The starting design was a nanobody of 126 residues, set against a head-tail adaptor protein from Massilia, or possibly one domain of it. At the outset, it had no well-defined way of sitting on that target.

Target sequence: MMNDRITLQRREAGEDRIGQPTQTWVDLAAVWAHVKFQTGAEAIRANAETSVVKASIRIRARQDVDAGMRAKFKTWLFEIKAPPLPDDRDPRFMFLVCEAVK

Starting nanobody: QVQLVESGGGLVQAGGSLRLSCAASGNIYRLKAMGWYRQTPGSQRELVATIVIGRRSPAGNTNYVDSVKGRFTISGDNAKNTVYLQMSSLKPEDTAVYYCNLLDLDSGGWGWKAYWGQGTQVTVSS

A model of the two together, with the target as the first chain:
């Protein structure tokens, strides 16, 4: 059941006011999703490297989503950490492997 | 449980080539993806390249950050749980510690466990 709304974002190259290269984020699409946060007891004991919030986001399969893009969900901003993984049980869907951006 | 061993880093002149290797060992439940990240002092870890293992992704199994497209190639040897990064036409801005990453499926099927190597230094002199 996909009841969550996310916005997918991609990077675009640009320049600042003095001509230095920049990277900006632009919205690619708003899509329905199933967002599932990965939680566990180890997340309570904080270490900078181990306290990252993780989520698996299931969306309908599409070819324009890659690692390094972002997904916005409510107040969360997630970076997509791997190429989308096909849903082995239903090829109409895929999973996004995500970590929150601080 | 899962250990990642990187090799192949070193010092190379601009325009040169290096091949990084990362071998995974231990109790891997269901390997989903491997990849390479890099980091310079004072910066966040940056994705370099990833490869999906097993089932073919609709968008292709590999992905690269724009700054390395056409110069770096990620490949895998599924029989050895090993991933390679062939780096060509190296530039001084490629200088960083390169970290191998492995994503293994959580036994619940809805998440993953991420493992990281200790990193290997790549230094590109001009």
């Amino acid at each position: 059941m996909m009841n969550d709304r996310i916005t997918l974002q991609r990077r675009e190259a640009g320049e600042d006011r003095i001509g230095q290269p920049t990277q900006t984020w632009v919205d690619l699409a708003a899509v329905w999703a199933h967002v599932k946060f990965q939680t566990g007891a180890e997340a309570i004991r904080a270490n900078a490297e181990t306290s990252v919030v993780k989520a698996s986001i299931r969306i309908r399969a599409r070819q324009d989503v890659d690692a390094g893009m972002r997904a916005k969900f409510k107040t969360w901003l997630f970076e997509i950490k791997a190429p989308p993984l096909p849903d082995d049980r239903d090829p109409r869907f895929m999973f996004l492997v995500c970590e929150a951006v601080k | 449980q899962v250990q990642l061993v990187e090799s192949g880093g070193g010092l190379v002149q601009a325009g040169g080539s290096l091949r990084l290797s990362c071998a995974a060992s231990g109790n891997i439940y269901r390997l989903k993806a491997m990849g390479w990240y890099r980091q310079t002092p004072g910066s966040q870890r940056e994705l370099v390249a990833t490869i999906v293992i097993g089932r073919r992704s609709p968008a292709g199994n590999t992905n690269y950050v724009d700054s390395v497209k056409g110069r770096f190639t990620i490949s895998g040897d599924n029989a050895k749980n090993t991933v390679y990064l062939q780096m060509s036409s190296l530039k001084p801005e490629d200088t960083a510690v390169y970290y191998c990453n492995l994503l293994d499926l959580d036994s619940g099927g809805w998440g993953w466990k991420a493992y990281w190597g200790q990193g290997t230094q790549v230094t590109v002199s001009s």

Nothing was measured in a lab: every structure and every outcome here was computed. Residues are numbered sequentially along each chain, not by an antibody scheme. Swaps were always in the binder, and each trial was built on the best design so far, which we'll call the reference.

## Trial 1

We began with P58→Y in CDR2 and W112→M in CDR3, which together weakened predicted binding. One aromatic ring came in and another went out, but neither design settled on the target, so we had no contacts to explain the drop. The starting design stayed the reference.

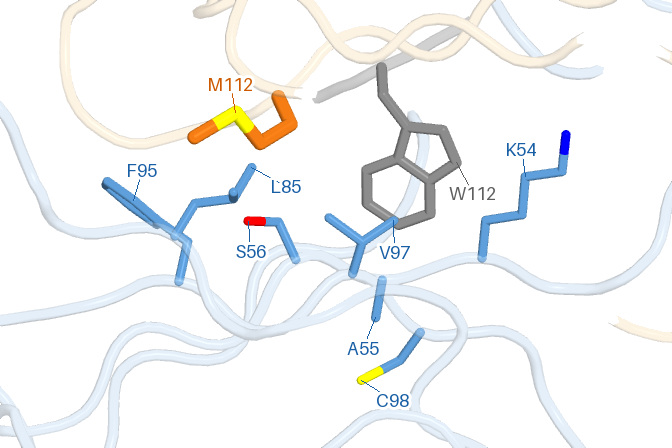
W112→M near target K54, V97 and C98, with the old side chain in gray, the new one in orange and the target's residues in blue. Throughout, dashed lines are the polar contacts of just the one model drawn; the text goes by what most predictions agree on, which may be fewer bonds.

## Trial 2

Next came A33→Q in CDR1, and the computed verdict was destabilizing for binding. Glutamine was longer and more polar than alanine, but with the placement still uncertain, we couldn't say what it met. It was dropped.

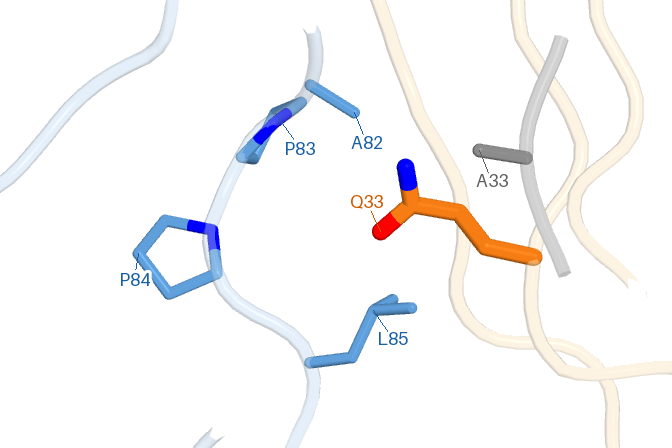
A33→Q beside target A82, P83, P84 and L85.

## Trial 3

The Y29→F variant, also in CDR1, was predicted to perform better than the reference. The swap removed just a hydroxyl, and the binder now took up a recognizable position. Yet F29 had no steady contact with the target, so its benefit may have been indirect. This became the reference.

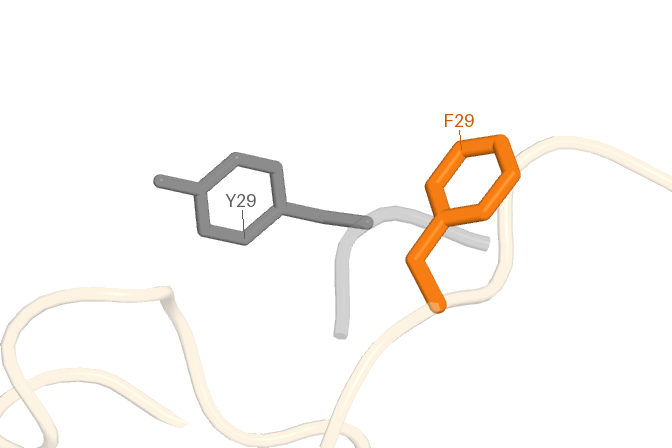
Y29→F with the two binders overlaid, and no target residue near enough to draw.

## Trial 4

With G109→S in CDR3, the binder was expected to hold the target more avidly. The backbone hydrogen bond at this position moved from target S56 to target K36. Elsewhere, binder L103 came to rest on target A82, L105 on target F95, and S107 hydrogen-bonded to target D88, while framework L47 left target A67.

Serine allows a backbone less freedom than glycine, so it may have favored a better-seated loop. We carried it forward.

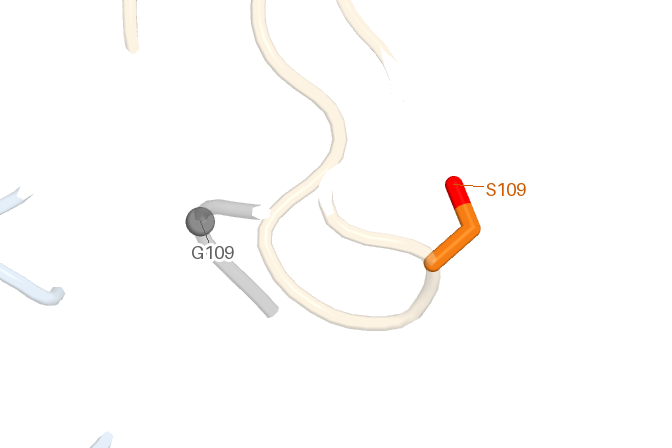
G109→S with the two binders overlaid, and no target residue within drawing range.

## Trial 5

After P58→G in CDR2 and L105→F in CDR3, the predicted affinity was higher. Position 58 had no steady contact either way. L105 had lain against target L85 and F95, and the broader phenylalanine reached V97 too, although binder S107 lost its hold on target D88 and F95.

Fuller coverage of that hydrophobic patch was a plausible cause, but the two swaps weren't separated. Both entered the reference.

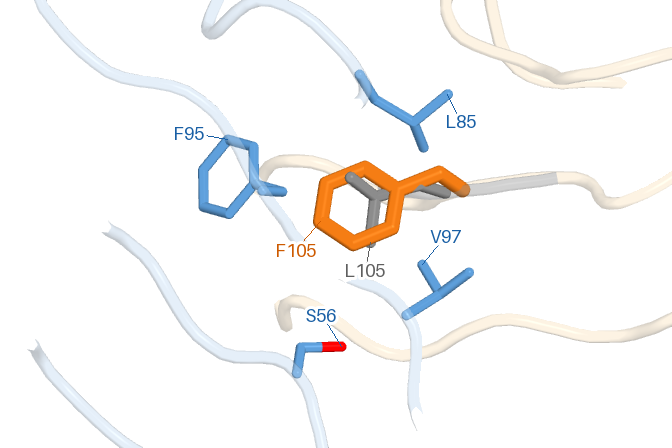
L105→F among target S56, L85, F95 and V97.

## Trial 6

A33→W in CDR1, with F105→L and W112→I in CDR3, greatly weakened predicted binding, and the binder no longer had a reliable placement. In the reference, A33 grazed target A82, P83 and L85. W112 lay against target K54, K81, V97, C98 and E99 and hydrogen-bonded to the backbone of A55.

So this trial added bulk beside a target loop while removing two well-packed rings. Any of the three could have hurt, and none was kept.

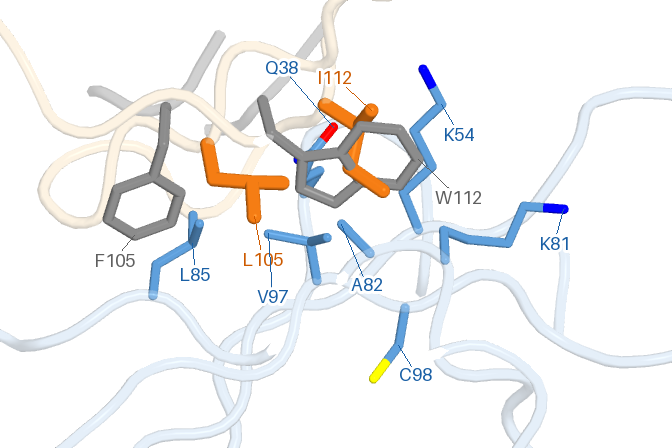
W112→I and F105→L overlaid on the reference's pose, near target K54, K81, L85 and V97.

## Trial 7

For L103→R with F105→L, both in CDR3, the computed verdict was strongly destabilizing. Again no clear placement emerged. L103 had packed against target K81, A82 and V97, so arginine may have put a positive charge on a greasy surface next to a lysine. But the ring at 105 went too, and we couldn't divide the blame. The reference stood.

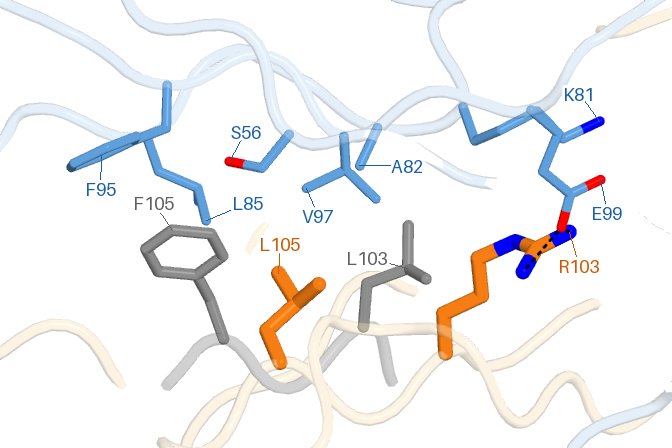
L103→R and F105→L near target K81, A82, L85, F95 and V97.

## Trial 8

The F105→Y variant was predicted to perform far worse than the reference. Tyrosine still touched target L85, F95 and V97, and added S56, so lost contacts didn't explain it. Perhaps the hydroxyl was costly to bury at this largely hydrophobic spot. Phenylalanine stayed.

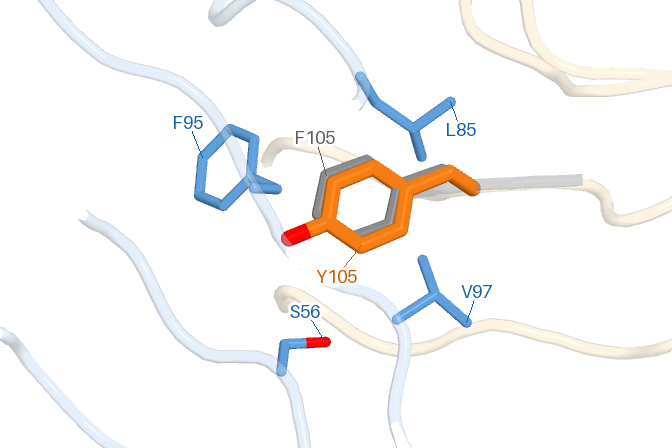
F105→Y against target S56, L85, F95 and V97.

## Trial 9

With W112→K alone, the binder was expected to hold the target far less avidly, and its position became uncertain. Tryptophan had offered a broad, flat face to target V97, C98 and their neighbors. Lysine had no such face and brought a positive charge toward target K54 and K81. Either could explain the loss, and W112 was retained.

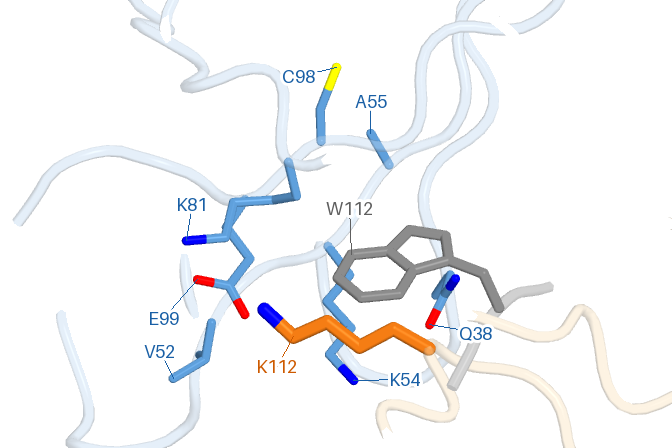
W112→K overlaid on the reference's pose, near target K54, A55, K81, C98 and E99.

## Trial 10

After S107→R and W110→K in CDR3, the predicted affinity was much lower. S107 had only brushed target D88. Arginine formed a salt bridge with target D87 and packed on R89 and F95, but sat near the like charges of R58 and R89. W110 had spread across target H34, K36, S56, R58 and F95, whereas lysine packed only on K36 and F95, keeping the backbone bond to S56.

Other contacts appeared, including a salt bridge from binder R55 to target D88. Even so, lost packing and added positive charge probably outweighed them. We kept neither swap.

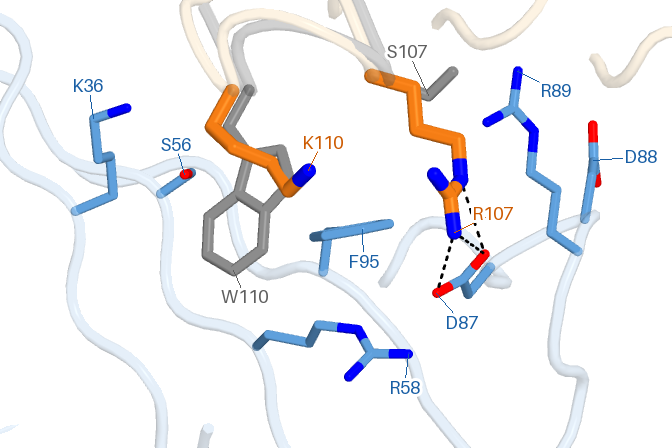
W110→K and S107→R near target K36, R58, D87, R89 and F95.

## Trial 11

A33→V had essentially no effect on predicted binding. Valine packed on target P83 and L85, which alanine had only grazed, but binder T50 lost P83 and binder V52 lost L85. It looked like an even exchange, with one side chain taking over from its neighbors. The reference kept alanine.

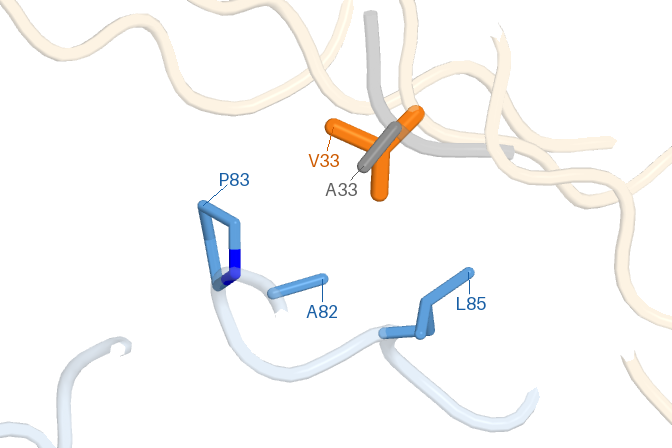
A33→V beside target A82, P83 and L85.

## Trial 12

For L31→V in CDR1 with W110→Y in CDR3, the computed verdict was strongly destabilizing. L31 had rested on target L85 and P86, while the shorter valine merely skimmed D88. Tyrosine kept all of W110's partners, and framework Y37 gained a hydrogen bond to the backbone of target K81.

The visible loss was at 31, though a smaller ring at 110 could also have packed less well. Both were discarded.

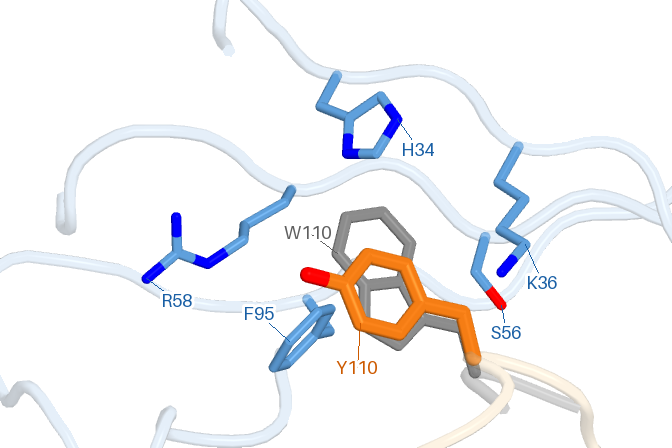
W110→Y against target H34, K36, S56, R58 and F95.

## Trial 13

The L31→Y variant was predicted to perform worse than the reference. Tyrosine left target L85 and P86 for D88, and a new backbone bond from binder W112 to target Q38 did not make up the difference. Like valine, it missed the nonpolar spot, which suggested that leucine's particular shape mattered. L31 remained.

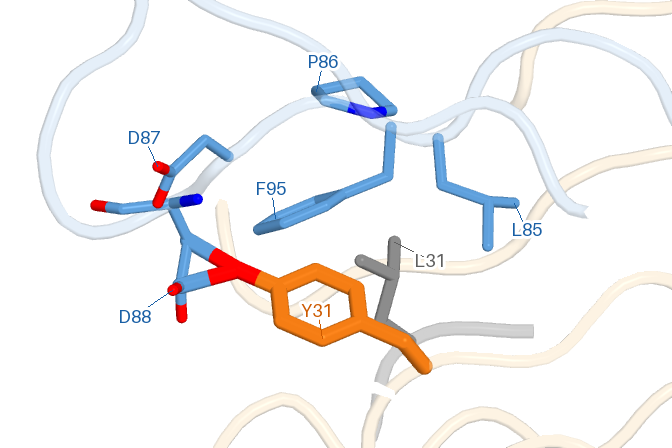
L31→Y near target L85, P86 and D88.

## Trial 14

With F105→W, the binder was expected to hold the target less avidly. Tryptophan kept target L85, F95 and V97 and hydrogen-bonded to S56. New contacts also formed elsewhere, among them a salt bridge from binder R56 to target D88.

Those additions didn't explain a decline. Tyrosine and tryptophan both added bulk and a polar group, so this patch may have preferred a compact, wholly nonpolar ring. The reference was unchanged.

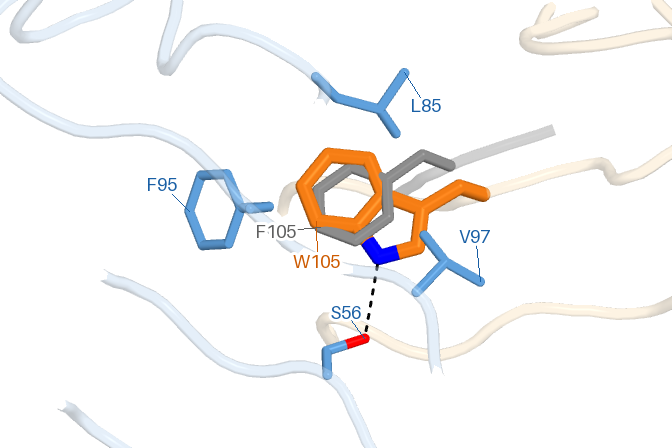
F105→W among target S56, L85, F95 and V97.

## Trial 15

After L31→H in CDR1, with F105→W and G111→L in CDR3, the predicted affinity was much lower. Histidine gave up target L85 and P86 and scarcely reached D88. W105 made the same contacts as before, and L111 packed on target Q38, which glycine had only brushed.

The drop exceeded that of F105→W alone, pointing to an extra cost at 31, 111 or both. All three were set aside.

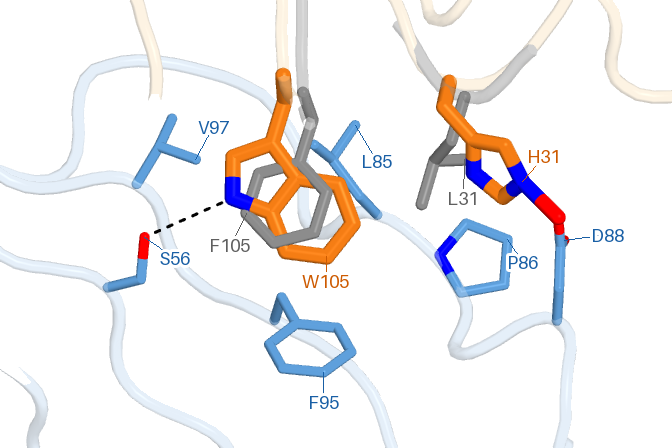
F105→W and L31→H near target L85, P86, D88, F95 and V97.

## Trial 16

A33→F in CDR1 with W110→D in CDR3 sharply weakened predicted binding and left no dependable placement. Aspartate might have complemented target K36 and R58, but it was too small to cover tryptophan's footprint. Phenylalanine may also have crowded the target loop around P83. We couldn't tell which mattered, and the reference held.

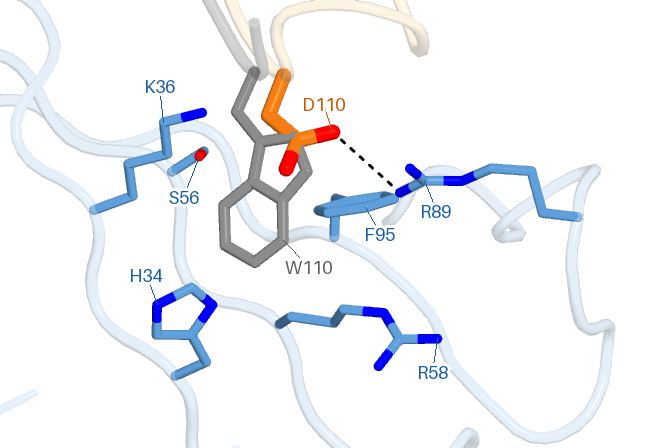
W110→D near target H34, K36, R58 and F95.

## Trial 17

For L103→I with G108→D, both in CDR3, the computed verdict was stabilizing. Isoleucine kept target A82 and V97 but let go of K81. G108 had no steady partner, whereas aspartate formed a salt bridge with target R89. That pairing suited a basic stretch of the target, though this trial couldn't isolate its contribution. Both swaps joined the reference.

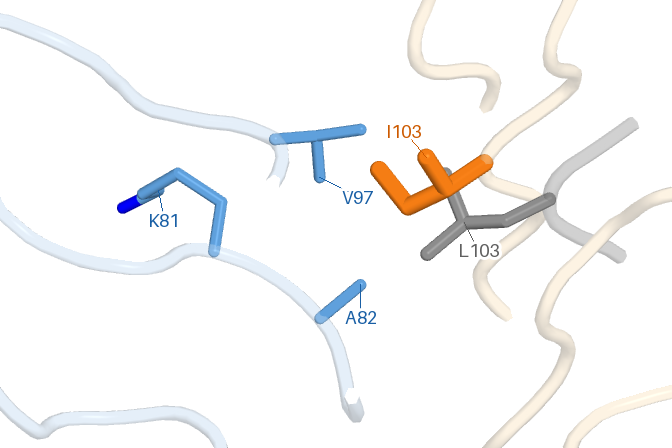
L103→I beside target K81, A82 and V97.

## Trial 18

The variant with R30→S in CDR1, G58→P in CDR2 and K113→Y in CDR3 was predicted to perform better than the reference. K113 had hardly reached target E42 and K54, but tyrosine lay against E42, R45 and A46 on a target helix. S30 brushed target D88, where R30 had no steady contact, and the restored P58 still had none.

Binder R56 also gained packing on target D88 and P91 and a backbone bond to D88, while L31 lost target P86. The helix contact may have helped, but the credit belonged to the set, which became the reference.

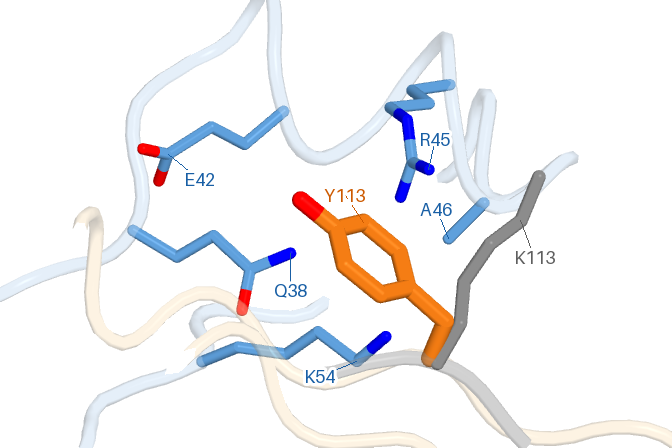
K113→Y near target E42, R45, A46 and K54.

## Trial 19

With D108→M, the binder was expected to hold the target about as well as before. The salt bridge to target R89 vanished, and methionine only grazed target K36 and R89. So the bridge seemed dispensable here, a caution against crediting it for the gain in trial 17. The reference kept D108.

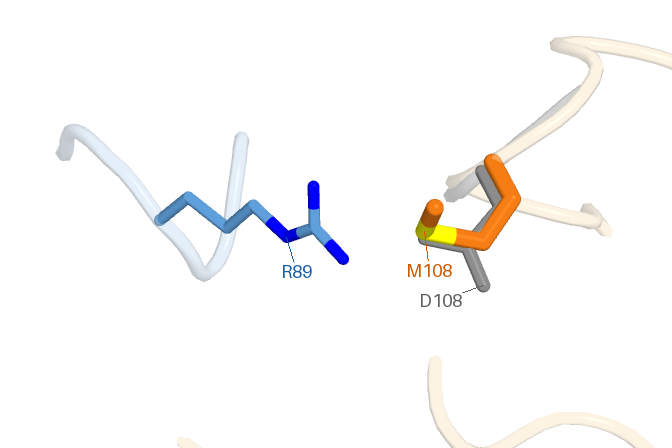
D108→M beside target R89.

## What the predictions favored

The best design came from trial 18. It carried Y29→F, R30→S, L103→I, L105→F, G108→D, G109→S and K113→Y, had a confidently modelled interface, and was predicted to bind far better than the start.

Final nanobody: QVQLVESGGGLVQAGGSLRLSCAASGNIFSLKAMGWYRQTPGSQRELVATIVIGRRSPAGNTNYVDSVKGRFTISGDNAKNTVYLQMSSLKPEDTAVYYCNLIDFDSDSWGWYAYWGQGTQVTVSS

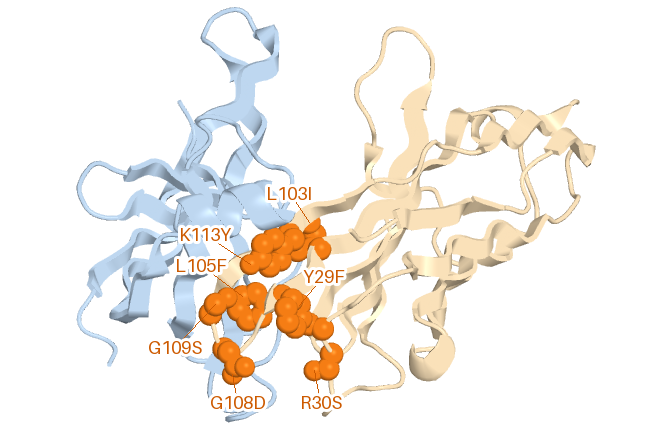
The whole final complex, with the target in pale blue, the binder in pale orange and side chains that differ from the start as orange spheres.

Above all, the predictions favored aromatic side chains in CDR3, spread over the target's strands. Binder W110 covered target H34, K36, S56, R58 and F95, though it was never swapped alone. W112 covered target K54, K81 and V97 to E99. Position 105 did best with phenylalanine on target L85, F95 and V97. Backbone hydrogen bonds tied this loop down, from S109 to target K36, W110 to S56, and W112 to Q38, K54, A55 and C98.

Around that core, modest side chains suited the target loop from A82 to L85: binder L31, T50, V52 and I103, with alanine or valine at 33. Binder R55 and R56 held target D88, and the rings of F29 and Y113 met the target helix at R45. Position 108 accepted either aspartate or methionine.

The predictions argued against lysine at 112, tyrosine or tryptophan at 105, and tyrosine at 31. Less certainly, since those swaps came in combinations, they disfavored replacing W110, putting large rings at 33, and adding positive charge at 103 or 107, close to the target's own lysines and arginines.